Researcher: The target is RNA polymerase subunit sigma-24 from Pseudoalteromonas, or possibly one domain of it: MFLSRSSHSSVQLETNPHLKFWVIWSDYEKRVRACCYKWLYSDQDRVEDAMAQACEKALKVYIQDSSQIENMFAWLCRIAHNICMDIHRLNSKESDLVKQANSSSTQFYFTESQSQTLESEYERIHLYQKLMDAINDLPNDLKQVIQYKFIYEMEYSEIANQLQISQENARKRVQLARKKLSALQYV

The starting design is a 69-residue minibinder: DEIKILLKLLRRLEKLVEKGKMSDSFREMAKAIYEEFKSNPSLTSEEKNEFRKILASMRRFVRSRARRR

In silico complex, binder last:
């Protein structure tokens, strides 16, 4: 990065927030895309759509006030994850409409294999949303470590540095969060 | 050559903005990068490498937005 190398006389990066943002995005884009790929069940077109939307939204927020952003990767992942969840909500509505159309007729609009595939995708998305609700109900410190570890796939060293705790403490918090989630019958 | 690549990206971004497919914020971002690079034509090889990385990310983004109709 230009700023991290203190290239003071050659480049005015620290006074140009648009350039600073694009440097940040280029550093994390690959990791964020990998997360979107998993969140959108390997749908490459939806992944590229989500990445473009995340970039635009992150830029708007960064230009308005970047001083509140403590971890750039986690912040970018939160924006991208919210976009992916919105995409899932729209897909869930479409699946419901297809099920209603099929149930109102003695003939299916799709083959039985295609209909079973849509129902399986709907059930997977629904279970994921229920898991997100359960995670959102956790105490903030436990919610944070579960999101960092399993949703954003951060390493324990990253989590420890972000939260200013030991790696051992981060692991213990994850263990406690998993225990609370498994008591609710979630994976 | 890096300047030529940036100018090409700026023209594509401006066309996408005119079509309503991209926000003005991306056009302003690309213009700011171009002005910064233009005002500092002598770059170390490390700085050139960082600039190439930024351009690659911009090209992927522009391609993604151009395919959406």
């Amino acid at each position: 990065m230009f700023l991290s190398r203190s290239s003071h006389s050659s480049v005015q990066l620290e006074t140009n927030p648009h350039l600073k943002f694009w440097v940040i995005w280029s550093d994390y884009e690959k990791r964020v895309r990998a997360c979107c790929y998993k969140w959108l069940y390997s749908d490459q077109d939806r992944v590229e759509d989500a990445m473009a939307q995340a970039c635009e939204k992150a830029l708007k927020v960064y230009i308005q006030d970047s001083s509140q952003i403590e971890n750039m990767f986690a912040w970018l992942c939160r924006i991208a994850h919210n976009i992916c969840m919105d995409i899932h909500r729209l897909n869930s509505k479409e699946s419901d409409l297809v099920k209603q159309a099929n149930s109102s007729s003695t003939q299916f609009y799709f083959t039985e294999s295609q209909s079973q595939t849509l129902e399986s995708e709907y059930e997977r998305i629904h279970l994921y949303q229920k898991l997100m609700d359960a995670i959102n109900d956790l105490p903030n410190d436990l919610k944070q470590v579960i999101q960092y570890k399993f949703i954003y796939e951060m390493e324990y060293s990253e989590i420890a540095n972000q939260l200013q705790i030991s790696q051992e403490n981060a692991r213990k918090r994850v263990q406690l969060a998993r225990k609370k989630l498994s008591a609710l019958q979630y994976v | 050559d890096e300047i030529k690549i940036l100018l090409k990206l700026l023209r594509r971004l401006e066309k996408l903005v005119e079509k309503g497919k991209m926000s003005d914020s991306f056009r302003e971002m690309a213009k700011a990068i171009y002005e910064e690079f233009k005002s500092n034509p002598s770059l170390t090889s490390e700085e050139k490498n960082e600039f190439r990385k930024i351009l690659a990310s911009m090209r992927r983004f522009v391609r993604s937005r151009a395919r959406r109709r």

How does it sit?

Modeller: Its second and third helices lie against the target. Binder F26, M29, I33, I54, M58 and F61 gather around target W22, reaching neighbours such as L19, V23 and L59. Binder K53, R60, R65 and R68 form salt bridges with target D27, E29, E56 and D49, respectively. All the structures and outcomes here come from computation, not measurement.

Researcher: Take the binder swaps M22F, S25L, M29T and F51Y together: good idea or bad idea for binding?

Modeller: Good idea; predicted affinity rises. Binder S25 only grazes target H18 and L59, whereas the larger leucine packs against both and K60. Binder T29 gives up methionine's contacts with target H18 and L59 but hydrogen-bonds to W22. Binder Y51 settles against target L13 and L19, where phenylalanine has no lasting contact. Binder position 22 stays off the interface. The credit can't be divided, and all four swaps enter the parent sequence, our best design so far.

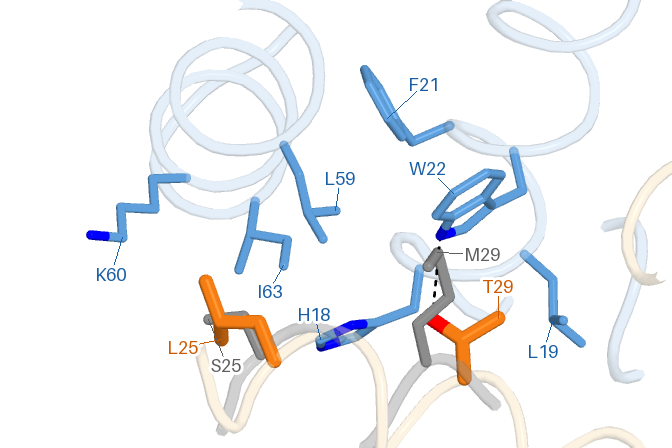
Binder swaps M29T and S25L near target H18, W22, L59 and K60, with old side chains gray, new ones orange and target residues blue. Throughout, dashed lines are the polar contacts of just the one model drawn; only those that persist from model to model count as bonds in the text.

Researcher: Hypothetically, would T29F, R60M, F61L and R69E make this binder worse or better?

Modeller: Worse, by prediction, and no reliable placement emerges, so I can only reason from the parent's contacts. Phenylalanine can't keep binder T29's hydrogen bond to target W22, and methionine can't keep binder R60's salt bridge to target E29. Leucine also shrinks the side chain facing target A52 and C55, while binder R69 has no contact to lose. The parent stays.

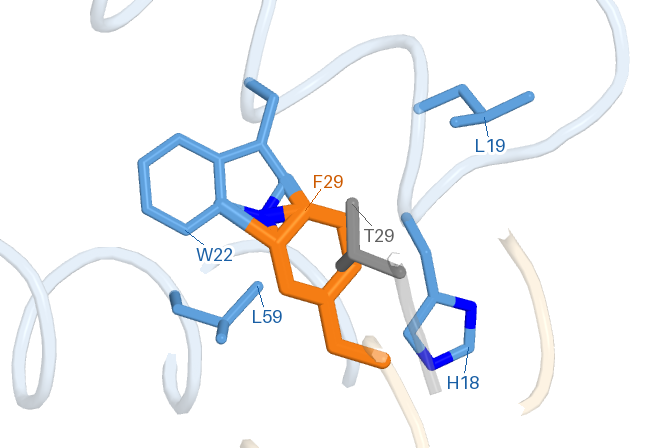
Binder T29F beside target H18, L19, W22 and L59.

Researcher: What do F22H, S23Y, R60K and F61R do to affinity?

Modeller: They lower it sharply in the prediction, leaving the binding position uncertain. Arginine at binder 61 would bring a charge to the nonpolar patch at target A52 and C55, and tyrosine might crowd target E56, where binder S23 rests. Either could contribute, but neither is tested alone.

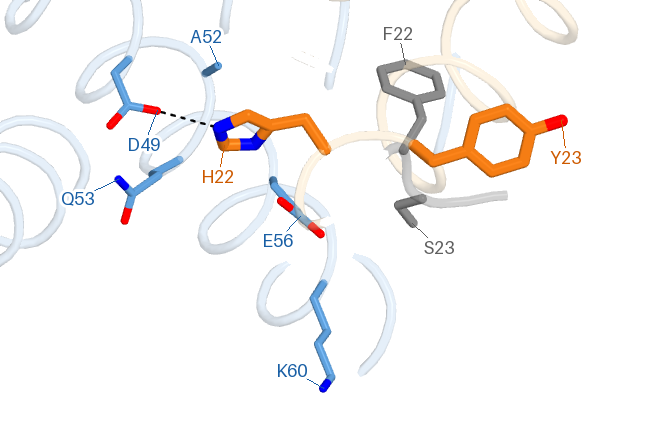
Binder F22H and S23Y, with target A52, Q53, E56 and K60.

Researcher: L25G, T29P and E36N: good idea or bad?

Modeller: Bad; predicted binding drops steeply, with no trustworthy arrangement. Glycine removes the side chain lying on target H18, L59 and K60, proline removes the hydroxyl bonded to target W22, and asparagine shortens the reach toward target Q12. Glycine and proline also tend to destabilize helices, so the binder's second helix itself may suffer.

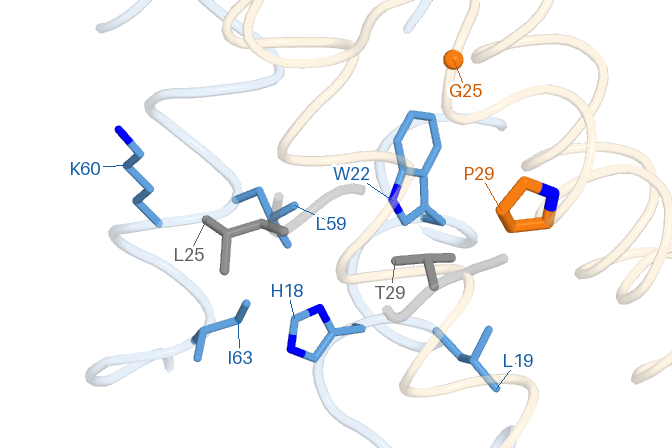
Binder L25G and T29P near target H18, W22 and L59, with the candidate overlaid on the parent's pose.

Researcher: Would Y51M alone make it worse or better?

Modeller: Much worse, the prediction says, and the complex is no longer well defined. Binder Y51 covers target L13 and L19. Methionine is hydrophobic but flexible, with no ring or hydroxyl, so I infer that greasiness alone isn't enough here. The parent keeps its tyrosine.

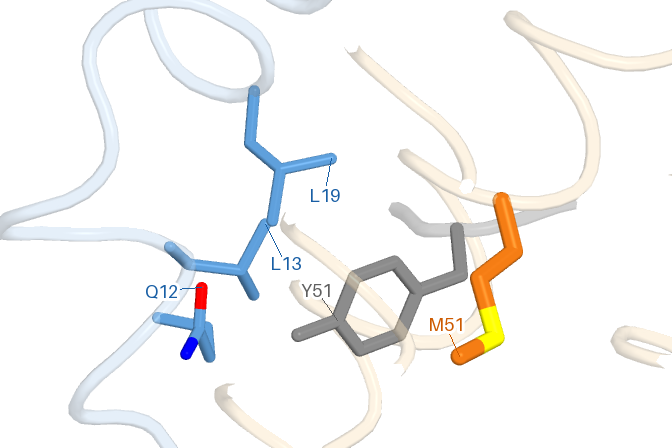
Binder Y51M by target Q12, L13 and L19, with the candidate superposed on the parent's pose.

Researcher: What do S23K, E28T, I33P and M58F do to affinity?

Modeller: They cut predicted affinity heavily, and the binder finds no dependable seat. In the parent, these positions touch target E56, H18, L19 and W22, respectively. Proline could disrupt the binder's second helix, and a rigid phenylalanine may fit against target W22 less readily than methionine, though the causes can't be separated.

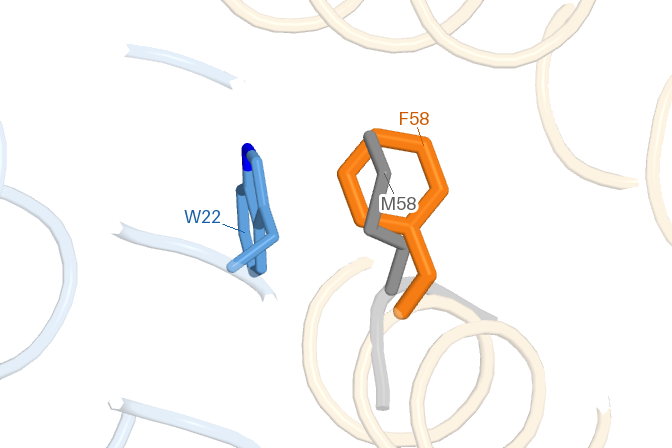
Binder M58F next to target W22.

Researcher: How about L25I, E47D and I54T: good or bad for binding?

Modeller: Bad; computed binding falls, and the placement is doubtful. Binder E47 hydrogen-bonds to target S9 and the backbone of S10, which the shorter aspartate may not reach. Threonine offers target W22 and V23 less nonpolar surface than binder I54 does, and isoleucine changes the shape presented to target H18 and L59. Even similar side chains need not be interchangeable.

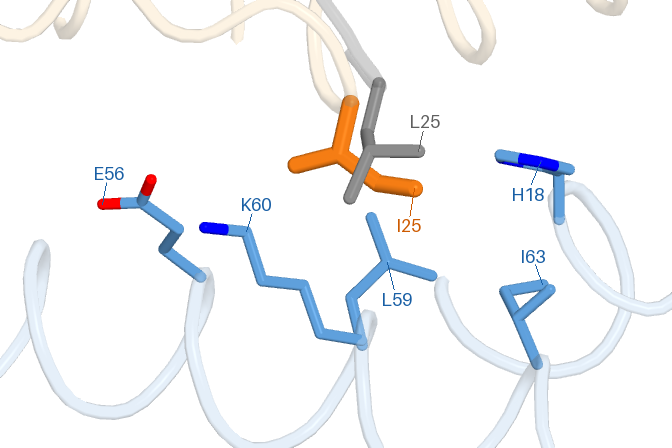
Binder L25I among target H18, L59, K60 and I63.

Researcher: Would E28Q, L43I and R60H leave the binder worse or better?

Modeller: Far worse in the prediction, with no convincing docked structure. Histidine is shorter than arginine and mostly neutral, so binder 60 probably loses its salt bridge to target E29. The other swaps alter binder E28, which rests on target H18, and L43, which just brushes target S9. The parent is unchanged.

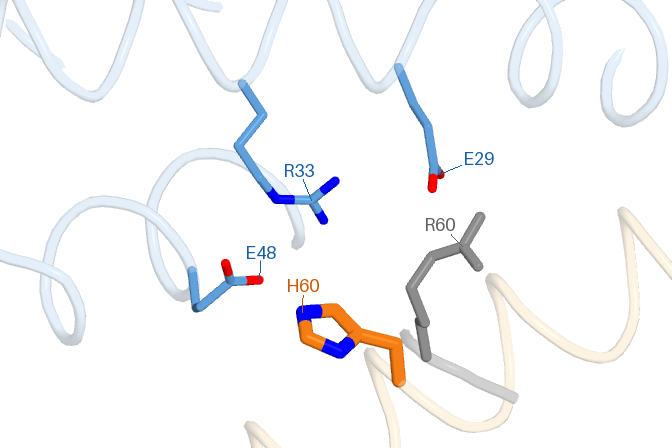
Binder R60H with target E29, R33 and E48.

Researcher: What does L16E do to affinity?

Modeller: It raises predicted affinity a great deal. Yet binder position 16, in the first helix, has no persistent target contact before or after. Elsewhere, binder E36 gains packing on target S10 and binder S57 on target S26, while binder S23 and F26 lose some contacts and binder E50 comes near the like-charged target D27. These shifts don't explain the size of the gain; an effect on the binder's own fold or charge is only a guess. This candidate becomes the parent sequence.

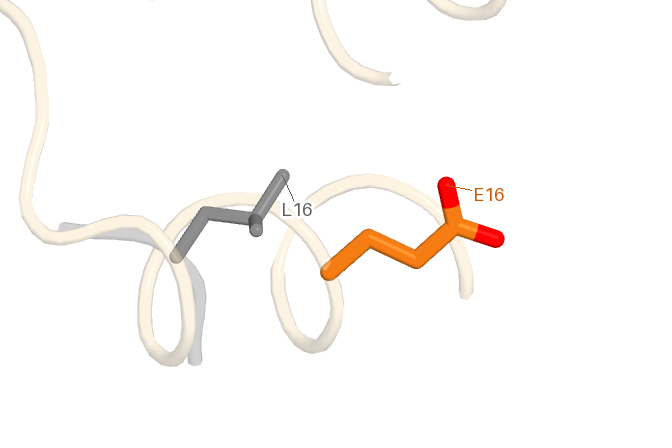
Binder L16E, with the earlier binder overlaid on the new pose and no target residue near enough to draw.

Researcher: E36D, E47I and I54R: good idea or bad?

Modeller: Bad; modelled binding plunges, and where the binder sits becomes unclear. Binder E36 and E47 hydrogen-bond to the target's S9 to Q12 stretch. Aspartate has less reach, and isoleucine's side chain can't make such bonds. Arginine meanwhile puts a charge against target W22 and V23. All three are plausible liabilities.

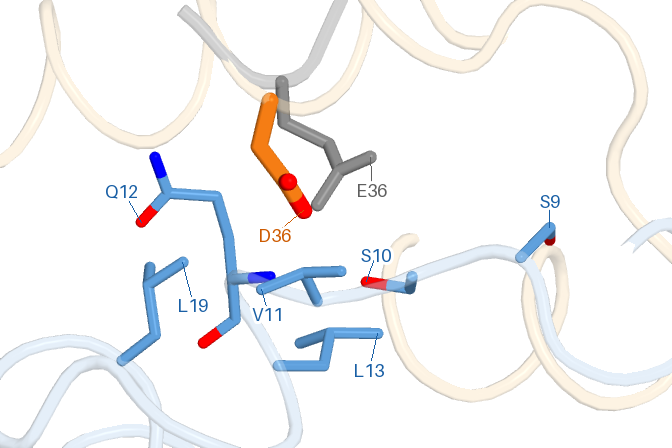
Binder E36D near target S9, S10 and Q12, with the candidate placed on the parent's pose.

Researcher: Hypothetically, would T29V, A32V and S42M make it worse or better?

Modeller: Much worse, as computed, without a credible bound position. Valine resembles threonine in shape but lacks the hydroxyl that bonds to target W22. At binder 32, valine may crowd target L19, where alanine fits. Binder S42 bonds to target S9 through backbone, so methionine's effect is harder to read.

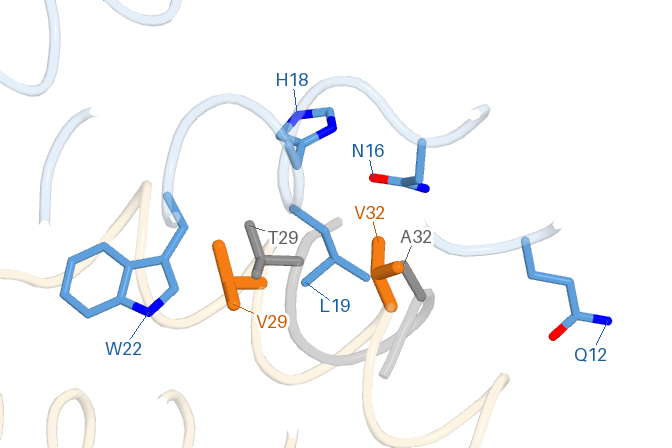
Binder T29V and A32V facing target H18, L19 and W22.

Researcher: What does I54E do to affinity?

Modeller: It lowers predicted affinity drastically, and no pose can be trusted. Binder I54 lies on target W22 and V23, where burying a carboxylate would probably be costly. This swap stands alone, and together with the threonine and arginine candidates it suggests that the position needs a hydrophobic side chain.

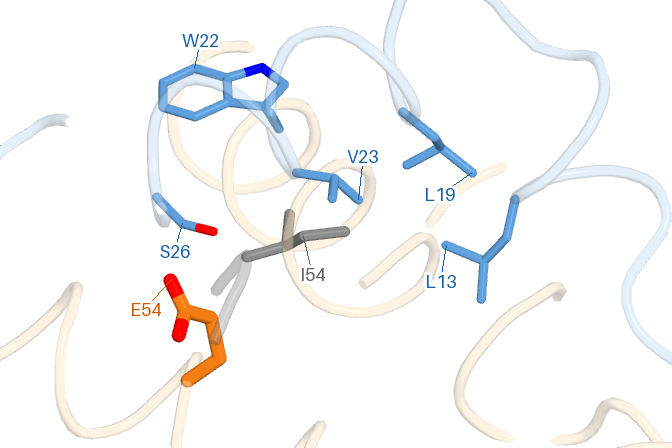
Binder I54E against target W22 and V23, with the candidate laid over the parent's pose.

Researcher: S42N, S64K and R68N: good or bad for binding?

Modeller: Bad; predicted binding drops a long way. Binder K64 trades serine's hydrogen bond to target E48 for a salt bridge, but also approaches the positive target R33. Binder N68 loses arginine's salt bridge to target D49. Binder N42 touches target H8 instead of bonding to S9, and binder E47 loses a bond to S9 too. The new salt bridge apparently can't offset the rest.

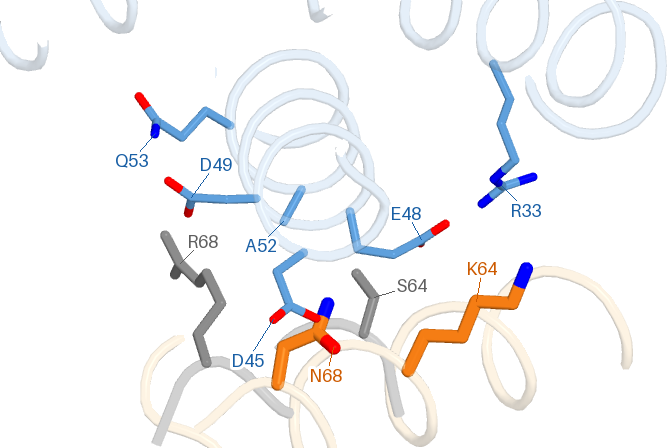
Binder S64K and R68N near target R33, E48 and D49.

Researcher: Would R60K, F61Y and S64K make it worse or better?

Modeller: Far worse by prediction, with the docking unresolved. Lysine keeps binder 60's charge but may meet target E29 less well. Tyrosine adds a hydroxyl where binder F61 packs against target W22, A52, C55 and E56, and lysine at binder 64 could again approach target R33. No single swap can be blamed.

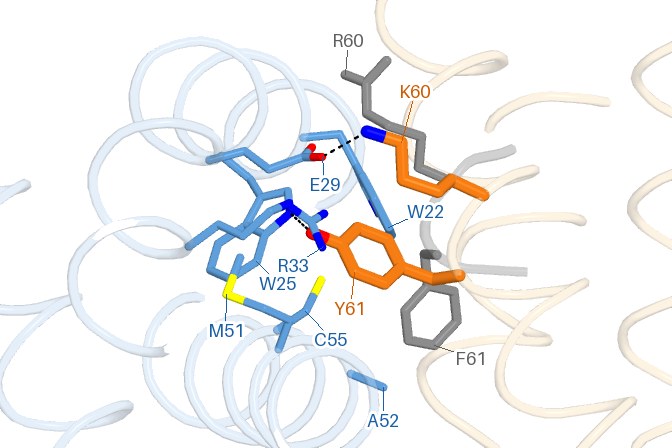
Binder F61Y and R60K with target W22, E29, R33, A52 and C55.

Researcher: What do E36R, E50D and F61M do to affinity?

Modeller: They lower it greatly in the model, and the binder shifts. Binder R36 loses glutamate's hydrogen bonds to target S10 and Q12, and binder N40, S42 and E47 lose bonds to target S9. Binder D50 keeps target V23 but loses L13. Binder M61 still packs on target W22, A52 and C55, so I suspect the loosened hold on the target's loop. The parent stays.

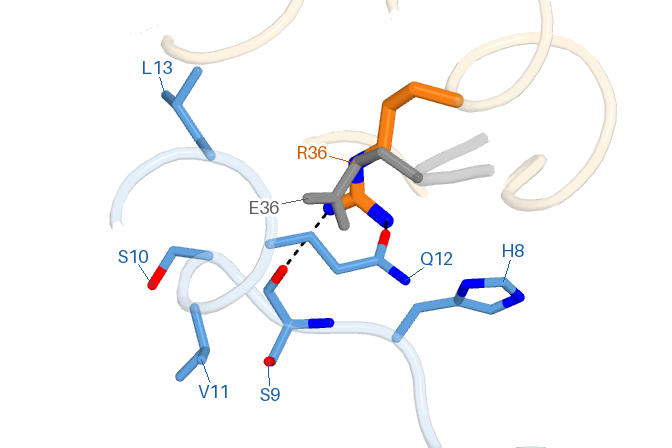
Binder E36R beside target S9, S10 and Q12.

Researcher: K21E, L25H and F61V: good idea or bad?

Modeller: Good; predicted affinity goes up. Binder L25 currently packs on target E56 and L59; histidine keeps L59, adds I63 and hydrogen-bonds to target H18. Binder V61 keeps target A52 and C55 but gives up W22 and E56, so a ring there seems dispensable. Binder 21 has no stable contact either way. Some contacts from binder S57, R60 and S64 also disappear. The new hydrogen bond may help, but nothing isolates it. All three swaps carry forward.

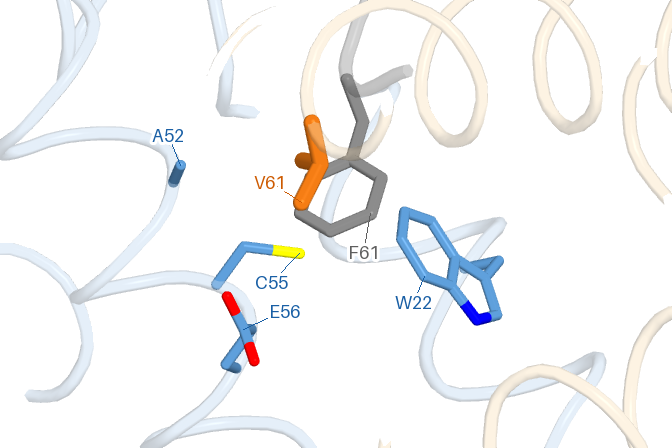
Binder F61V with target W22, A52, C55 and E56.

Researcher: Which design comes out best overall?

Modeller: That one, which is predicted to bind far better than the start, with a confidently modelled interface. It carries L16E, K21E, M22F, S25H, M29T, F51Y and F61V: DEIKILLKLLRRLEKEVEKGEFSDHFRETAKAIYEEFKSNPSLTSEEKNEYRKILASMRRVVRSRARRR

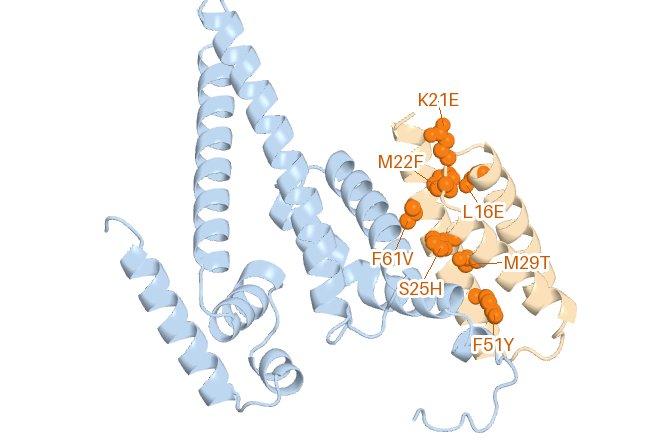
The whole final complex, with the target pale blue, the binder pale orange and side chains that differ from the start as orange spheres.

Researcher: So what does this target want from a binder?

Modeller: The predictions favor a hydrophobic cover over target L13, L19, W22, V23 and L59, supplied by binder F26, A32, I33, Y51, I54 and M58. Y51 and I54 have the clearest support, since each is changed alone. Valine suffices at binder 61, against target A52 and C55.

Around that cover, they favor hydrogen bonds from binder H25 to target H18, from binder T29 to target W22, and from the long glutamates at binder 36 and 47 to the target's S9 and S10 loop. Positive side chains at binder 53, 60, 65 and 68 pair with target D27, E29, E56 and D49. Away from the interface, glutamate is favored at binder 16, for unclear reasons.

They argue against a charge at binder 54 and methionine at 51. Less certainly, because those swaps come in groups, they disfavor proline or glycine in the second helix, shortening the two interface glutamates, replacing R60, and putting lysine at binder 64 near target R33.